Carboxypeptidase Y inhibitor is a protein of budding yeasts (Saccharomycetales), and it served here as the target for a 69-residue minibinder. The site combined several β-strands, the loops around them and a helix near the N-terminus. All structures and binding effects described here were computed, and none was measured.

Target sequence: MTLITISQSLDEAFTKNKIVPDVVDDFETQGLLSIEYGPTELVTLGNTLSVSGTQDKPKIQLTLNSPTEDGKIESINEGDKFILVLTDPDAPSNSDHKWSEYLHWLVTDITLPNLKTESGEPEISHFIDAAQGKEVFKYEGPGPPPKTGKHRYVFLLFKQDPKVSKFEAPKDRPNWGTGTPSSGVRDWIKAQAPGSKLLAVNFFYAQNEDN

Starting binder sequence: DNRRLLLLPLRGGLMVALSVYPSGEGEIRVLEPESQELIYSRPVDARRYRTLMEAFAEESEAALAEVLR

Modelled complex:
């Protein structure tokens, strides 16, 4: 059995909230990201969370869709490495992208332990733990300025191409260090981590209390 | 704690959260995604993982309830 209809629900959320094409080009969703800031603060594909509840690193897990007859779902093997991103395309606001995208978190070379159960069955999910990678930019929680409305905070997970082992880090958080408004995660991946496969995306909104 | 979690969007605007604990016990929750309001919760036998995943693909709150009876 496949999660094809779940993928359609994901694609609808990305289109409705313009994650595609504002942050990433159209892509085939490979799985789901489960993101928890707390017991009642789950990221649910475009919900609004408080700034105060999102200042610490969340717990993150990946579930890949089961392979279909099409054979289009990416596999995870021993030794694979991953890139985790949190980016804000609405800096300083949705109508002014001078600082967009703002780089909130970048972790590369993440490894995944415990791919299968002791019985050899795939695990239901894989923990994405920044301590198992290189935290190039430490987690900086949402800080939307007053009177700028809601900002999208977009989590992305990529599988690295094993042929590319060295990445030049962004120079700074605004515009991912390029100085070009609206440049962000897809530009950095193309320039510095080519061949990385986008696996899953999730996102939430947050805004300053003074709006 | 190494609780594993799967979040699944349902058409119609609800979210399913399937938890699997190291003990092998499981819990399914159905949530209103914006408010995080719990609509439904029960323990589940996590050894039925593939059956639960198939029910989640049904896109129906009623179909999920029927499988989980």
């Amino acid at each position: 059995m496949t999660l094809i209809t779940i993928s359609q629900s994901l694609d609808e959320a990305f289109t409705k909230n313009k994650i595609v094409p504002d942050v990433v080009d159209d892509f085939e969703t490979q799985g789901l990201l489960s993101i928890e800031y707390g017991p009642t603060e789950l990221v649910t594909l475009g919900n609004t969370l408080s700034v105060s509840g999102t200042q610490d690193k969340p717990k993150i897990q990946l579930t890949l869709n089961s392979p279909t007859e099409d054979g289009k779902i990416e596999s995870i093997n021993e030794g694979d490495k991953f890139i985790l991103v949190l980016t804000d395309p609405d800096a300083p606001s949705n109508s002014d992208h001078k600082w967009s995208e703002y780089l909130h978190w970048l972790v590369t070379d993440i490894t995944l332990p415990n791919l299968k159960t002791e019985s050899g069955e795939p695990e239901i999910s894989h923990f994405i733990d920044a301590a198992q990678g290189k935290e190039v930019f430490k987690y900086e929680g949402p800080g939307p300025p007053p009177k700028t409305g809601k900002h999208r905070y977009v989590f992305l997970l990529f599988k690295q191409d094993p042929k590319v082992s060295k990445f030049e880090a962004p120079k700074d958080r605004p515009n991912w260090g390029t100085g070009t408004p609206s440049s962000g995660v897809r530009d950095w991946i193309k320039a510095q981590a080519p061949g990385s496969k986008l696996l899953a995306v999730n996102f939430f909104y947050a805004q300053n209390e003074d709006n | 704690d190494n609780r594993r979690l799967l979040l699944l969007p349902l058409r119609g605007g609800l979210m399913v959260a399937l938890s699997v604990y190291p003990s092998g016990e499981g819990e399914i929750r159905v949530l209103e995604p914006e408010s995080q309001e719990l609509i439904y919760s029960r323990p589940v036998d996590a050894r039925r993982y593939r059956t639960l995943m198939e029910a989640f693909a049904e896109e129906s709150e009623a179909a999920l309830a029927e499988v989980l009876r």

In the starting model, the binder's first strand made backbone hydrogen bonds to target Ser34 and Gln61. Binder Arg3 and Arg4 formed salt bridges with target Glu36 and Glu123, respectively, and a binder loop lay against the target stretch from Thr40 to Thr48. Each candidate was built on the running best, initially this design, and compared with it.

The first candidate carried p.Arg11Pro, in the first strand, where the arginine had rested against target Gln8 and hydrogen-bonded to it. Predicted affinity was essentially unchanged, so the starting design remained the running best. The proline touched target Leu3 instead, which suggested that the bond to Gln8 was either dispensable or offset by the new nonpolar contact.

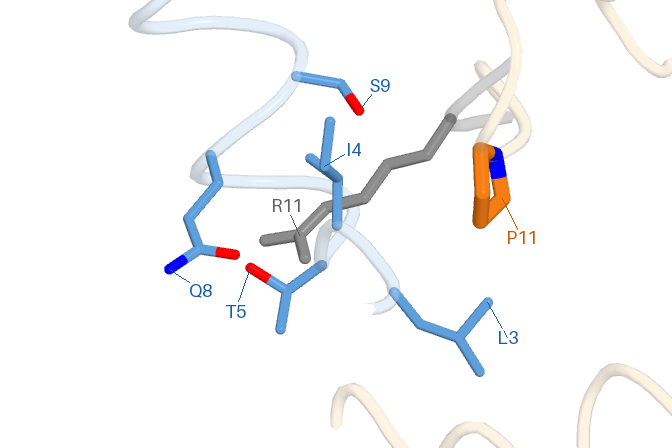
The p.Arg11Pro replacement, with the old side chain in gray, the new one in orange, and target residues including Leu3, Thr5 and Gln8 in blue. Each close-up shows one of several predicted models, with close polar atoms joined by dashes; a bond that most other predictions lack is treated as absent in the text.

The replacement p.Pro33Arg altered a loop proline that lay against target Thr44 and bonded to it through the backbone. This candidate came out level in the prediction and was set aside. Arginine kept both interactions, while neighboring binder Glu34 lost its contacts with target Asn47 and Thr48, and binder Leu64 reached target Leu3. In this setting, the longer side chain found no additional partner.

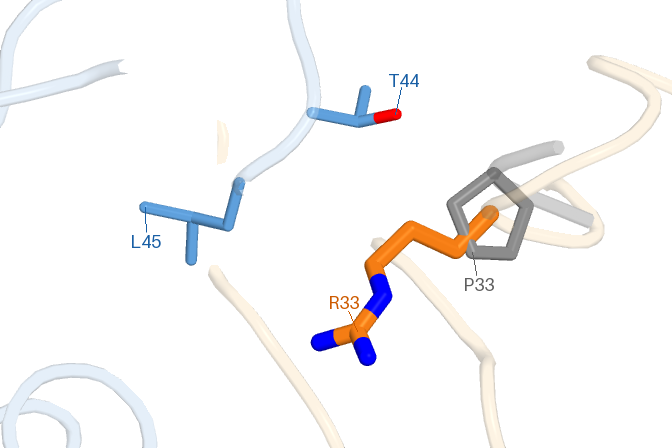
The p.Pro33Arg replacement beside target Thr44 and Leu45.

Next, p.Arg11Lys was paired with p.Glu34Lys. Binder Arg11 had engaged target Gln8, and Glu34 had touched target Asn47 and bonded to the backbone of Thr48. The pair was expected to leave affinity about the same and was not kept. Binder Lys11 settled against target Thr5, whereas Lys34 only grazed its surroundings. The original contacts therefore seemed to matter little, although opposing effects could have cancelled.

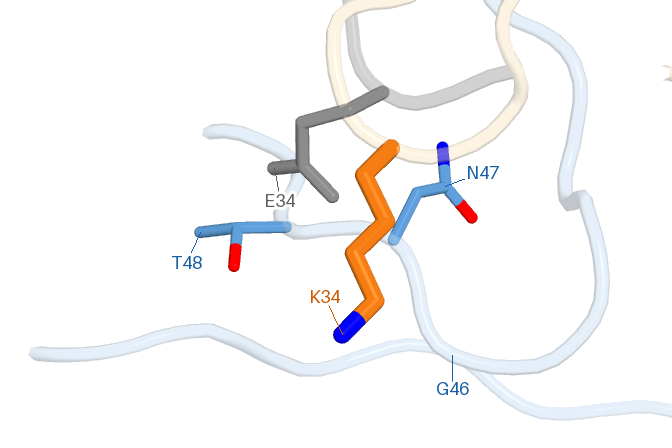
The p.Glu34Lys replacement near target Gly46, Asn47 and Thr48.

Another candidate combined p.Leu7Ala with p.Gln36Asn. In the first strand, Leu7 had contacted target Ser34 and made a backbone hydrogen bond to it; in the loop, Gln36 had touched target Thr40 and Leu42 and bonded to the latter's backbone. The combination came out ahead in the prediction and became the running best. Binder Ala7 hardly met the target, and Asn36 bonded to the backbone of target Thr40. The whole binder also shifted, bringing its Leu6 against target Leu32 and its Arg4 into closer engagement with target Ser125. Smaller side chains may have allowed a better seating, but neither replacement could be credited from this comparison.

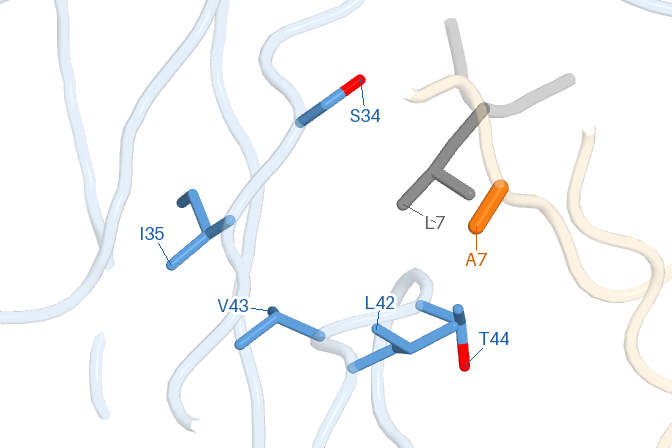
The p.Leu7Ala replacement with target Ser34, Leu42 and Thr44.

With p.Arg4Val, the first strand gave up an arginine that had formed a salt bridge with target Glu123, hydrogen-bonded to Ser125 and leaned on Phe127. The change was expected to reduce affinity and was dropped. Valine retained only a contact with target Ser125, and binder Thr51, Leu52 and Met53 lost contacts too. A short, uncharged side chain probably could not stand in for the arginine's reach and polar bonds.

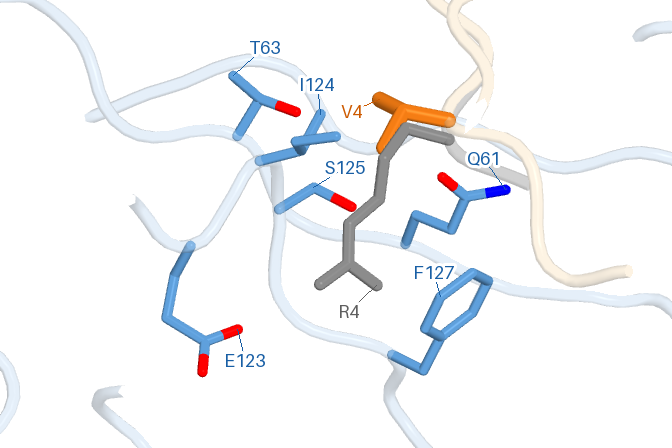
The p.Arg4Val replacement among target Glu123, Ile124, Ser125 and Phe127.

The same arginine was changed by p.Arg4Lys, together with p.Thr51Tyr at a loop residue that had touched target Ile124. The prediction placed this candidate alongside the running best, which stayed in place. Lysine preserved the salt bridge to target Glu123, though not the hydrogen bonds to Ser125, and tyrosine spread across target Ser66, Pro67 and Ile124. Set beside the valine result, this pointed to a long, positive side chain at binder position 4, with the caveat that tyrosine might have masked a loss.

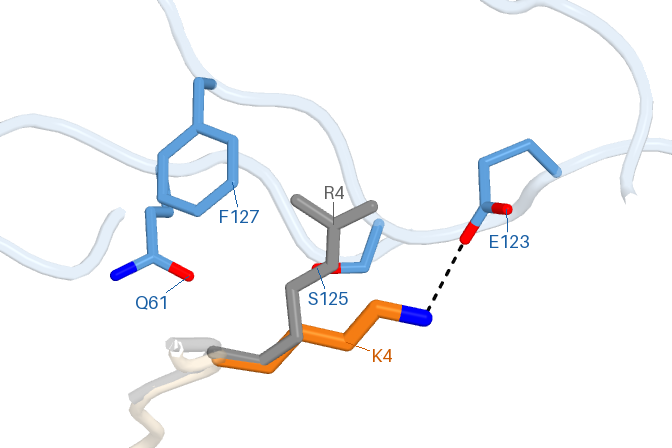
The p.Arg4Lys replacement with target Glu123, Ser125 and Phe127.

The replacements p.Leu5Ile and p.Pro33Arg were then made together. Binder Leu5 had made backbone bonds to target Ser34 and Gln61 and touched Glu36, while Pro33 had no stable target contact in the running best. This pair was expected to enhance affinity, and both replacements were carried forward. Isoleucine kept the backbone bonds and met the nonpolar target Leu42. Arginine hydrogen-bonded to target Thr44 and to the backbones of Thr44 and Leu45, and lay against Asn47. Since p.Pro33Arg had been neutral earlier, the gain may have come from the strand-favoring isoleucine, from the arginine's altered surroundings, or from both.

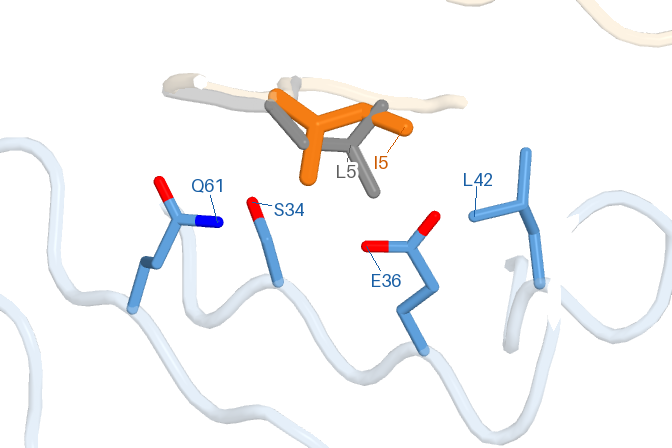
The p.Leu5Ile replacement with target Ser34, Glu36, Leu42 and Gln61.

Farther along the first strand, p.Leu6Met was combined with p.Leu8Asn. Leu6 had rested on target Leu32 and Thr63, and Leu8 had sat among target Ile6, Leu32 and Leu45. The candidate came out far behind in the prediction and was discarded. Methionine kept the same partners, but asparagine made almost no contact, and binder Arg33 and Asn36 lost hydrogen bonds. The likeliest cause was placing a polar amide at a hydrophobic patch, although that replacement was not tested alone.

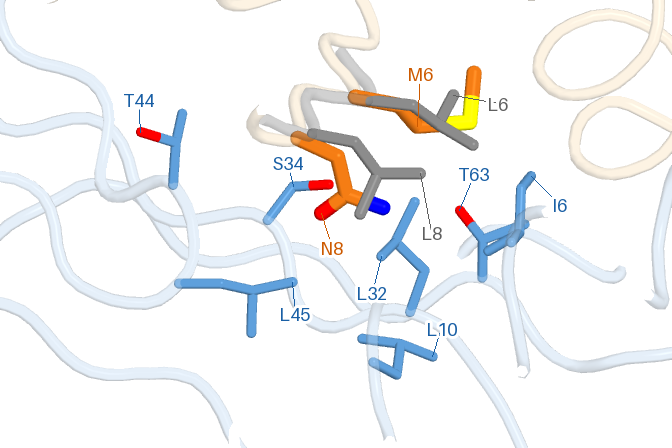
The p.Leu8Asn and p.Leu6Met replacements with target Ile6, Leu32, Leu45 and Thr63.

The next candidate joined p.Asn2Ile, at a loop residue touching target Phe127, to p.Leu52Val, at a helix residue touching target Thr63. Predicted affinity fell, and the running best was retained. Isoleucine still met target Phe127, whereas valine contacted target Ile124 in place of Thr63. The shorter helix side chain may have fitted less well, but the two effects could not be separated.

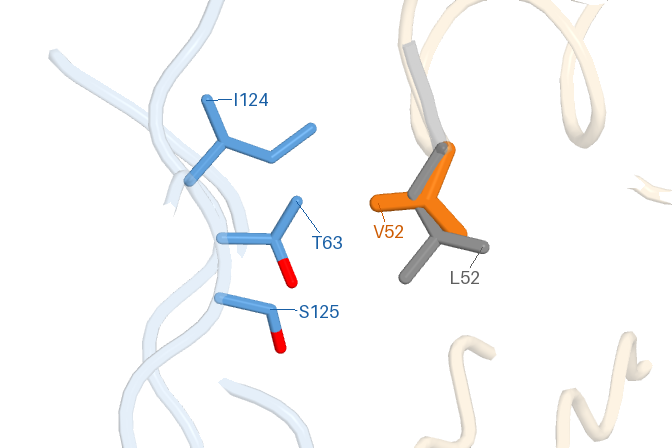
The p.Leu52Val replacement near target Thr63, Ile124 and Ser125.

Just before the first strand, p.Arg3Tyr replaced an arginine that had a salt bridge to target Glu36 and a backbone bond to Gln61. It came out behind in the prediction and was not adopted. Tyrosine kept the backbone bond and both touched and hydrogen-bonded to target Glu36. A neutral donor was apparently a poorer partner for that carboxylate than a positive charge.

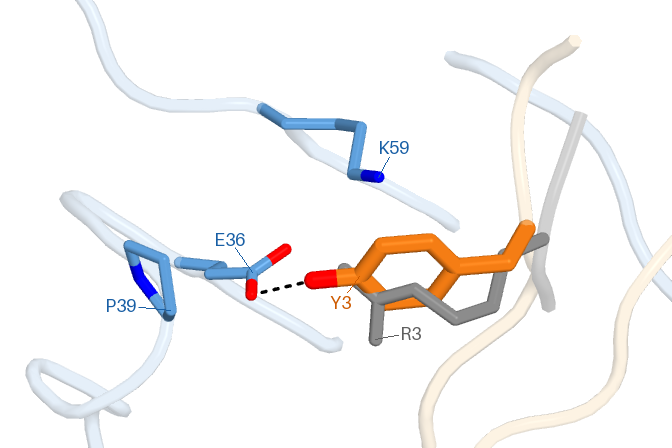
The p.Arg3Tyr replacement with target Glu36, Pro39 and Lys59.

In another pairing, p.Arg33Val changed the loop residue bonded to target Thr44 and Leu45, and p.Leu52Phe changed the helix residue on target Thr63. Together they were expected to reduce affinity sharply, and neither was kept. Valine, whose side chain cannot donate hydrogen bonds, merely brushed target Asn47, and phenylalanine found no lasting contact. Binder Ile5 and Leu6 also lost packing, so the disturbance from either or both replacements seemed to extend to the strand.

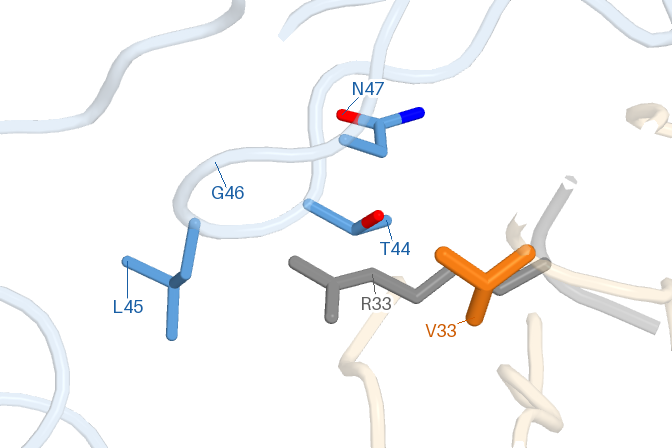
The p.Arg33Val replacement beside target Thr44, Leu45 and Asn47.

Binder Arg33, with its bonds to target Thr44 and Leu45, was also varied by p.Arg33Gln, accompanied by p.Ala57Gln. In the helix, Ala57 had touched target Thr2 and shared a backbone hydrogen bond with Met1. The prediction put this candidate behind the running best, which stood. Binder Gln33 bonded to target Thr44 but no longer to Leu45, and Gln57 only skimmed target Leu3 and Ile6. Either loss could have outweighed the gains elsewhere, which included a salt bridge from binder Arg11 to target Glu12.

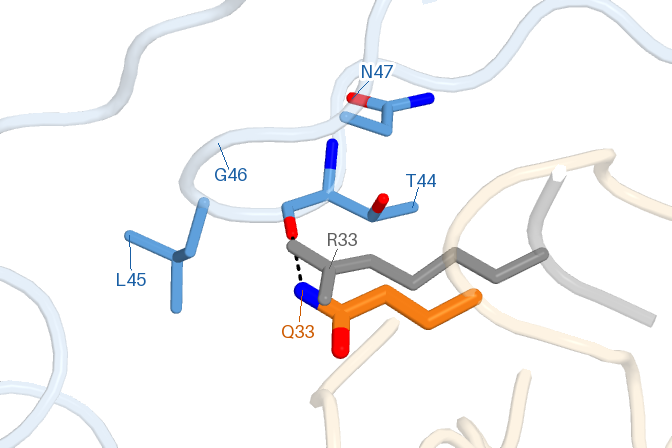
The p.Arg33Gln replacement beside target Thr44, Leu45 and Asn47.

At the binder's N-terminus, p.Asp1Trp replaced an aspartate that had formed a salt bridge with target Lys59. No appreciable change in affinity was predicted, and the aspartate stayed. Tryptophan made no persistent target contact. A salt bridge at a chain end, where mobility and solvent exposure tend to be high, may have contributed little.

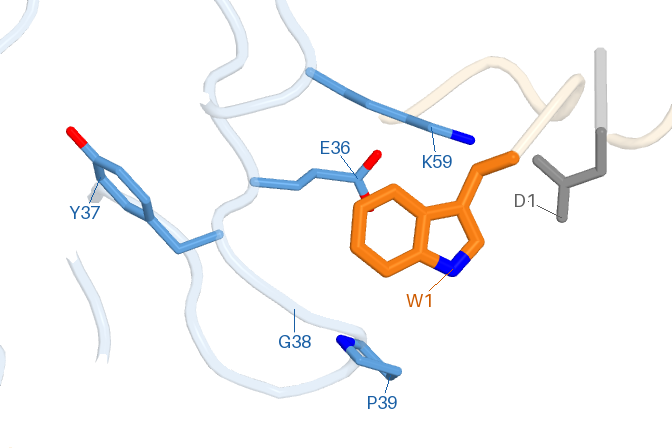
The p.Asp1Trp replacement near target Glu36, Pro39 and Lys59.

The replacement p.Glu25Ser lay in the binder's third strand, where glutamate had no regular partner on the target. It came out even in the prediction and was not carried forward. Serine likewise stayed clear of the target, as suited a position outside the interface.

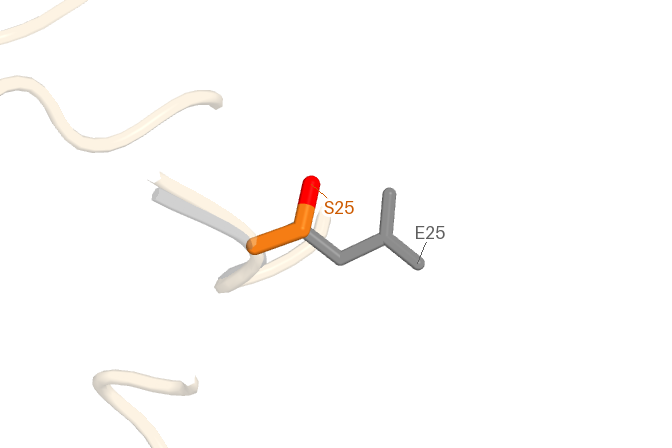
The p.Glu25Ser replacement, with no target residue close enough to be drawn.

With p.Asn2Leu, the loop residue touching target Phe127 was changed on its own. Expected affinity held roughly steady, leaving the running best as it was. Leucine touched the same aromatic residue, so extra hydrophobicity there appeared to offer no advantage.

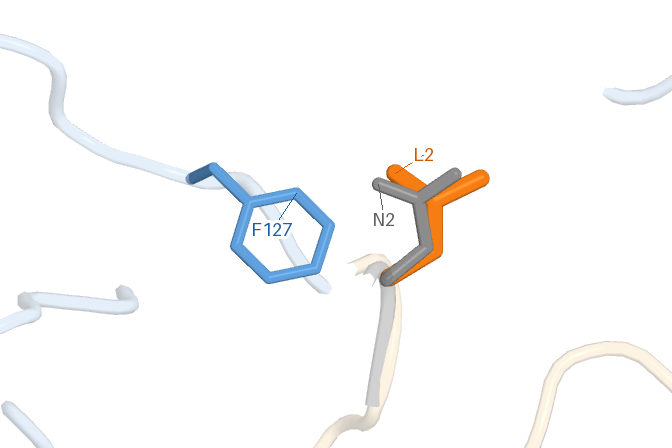
The p.Asn2Leu replacement next to target Phe127.

A further candidate combined p.Asn2Val with p.Pro9Asn. Binder Asn2 had contacted target Phe127, and Pro9, in the first strand, had lain against target Thr44 and Leu45. In the prediction it fell far behind, and it was rejected. Valine scarcely reached target Phe127. Binder Asn9 hydrogen-bonded to target Thr44 but left Leu45, while binder Arg33 lost its own bonds to Thr44. The new amide may have competed with the arginine while giving up the proline's packing, although a cost from valine could not be excluded.

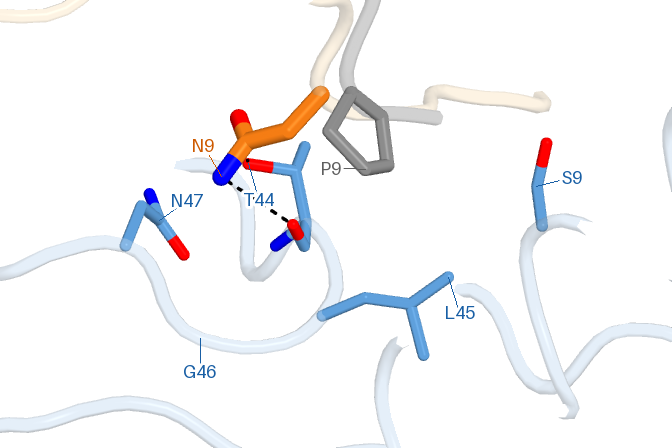
The p.Pro9Asn replacement with target Ser9, Thr44, Leu45 and Asn47.

The replacement p.Asn36Gln restored the starting residue at a loop position where asparagine had touched target Thr40 and bonded to its backbone. It was expected to enhance affinity and gave the new running best. Glutamine lay along target Thr40, Glu41 and Leu42 and bonded to the backbones of Glu41 and Leu42, while binder Met15 gained a contact with target Leu42. The extra methylene probably let the amide reach farther along this loop. In hindsight, this suggested that p.Leu7Ala had driven the earlier paired gain, though the surrounding sequence had since changed.

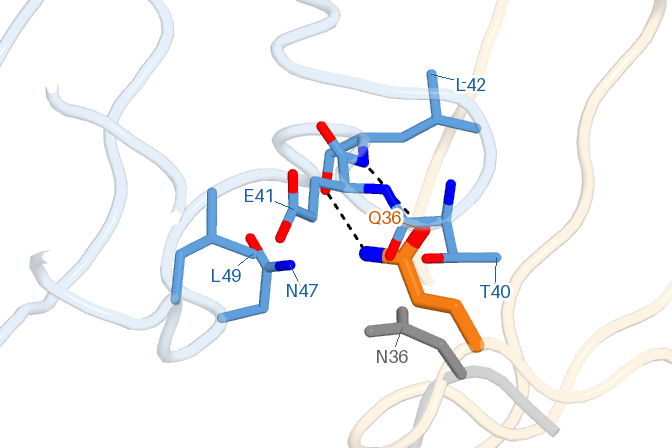
The p.Asn36Gln replacement with target Thr40, Glu41 and Leu42.

That candidate was the best overall. It differed from the start by p.Leu5Ile, p.Leu7Ala and p.Pro33Arg, came out far ahead of it in the prediction, and had a confidently modelled interface.

Final binder sequence: DNRRILALPLRGGLMVALSVYPSGEGEIRVLERESQELIYSRPVDARRYRTLMEAFAEESEAALAEVLR

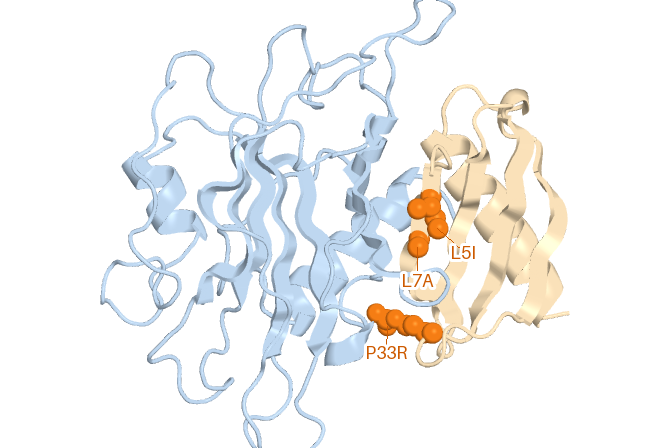
The whole final complex, with the target in pale blue, the binder in pale orange and the side chains that differ from the start as orange spheres.

Taken together, the predictions favored a binder strand bonded through its backbone to target Ser34 and Gln61, with isoleucine at position 5 against target Leu42 and a small residue at position 7. They favored nonpolar packing from binder Leu8 and Pro9 on the patch around target Leu32 and Leu45, and long, positive side chains at binder positions 3 and 4, facing target Glu36 and Glu123. In the binder loop, the preferred residues were Arg33 and Gln36, hydrogen-bond donors long enough to reach the target backbone between Glu41 and Leu45. In the helix, Leu52 and Ala57 were best retained, although this evidence, like that for positions 5, 7, 8, 9 and 33, rested on paired replacements.

Binder positions 1, 11 and 25 tolerated the changes tried, as did position 2 with leucine, all without predicted gain. The changes to avoid, by these predictions, were removing the charge at position 3 or 4, putting a polar amide at position 8 or 9, and shortening Arg33 once it had engaged the target loop.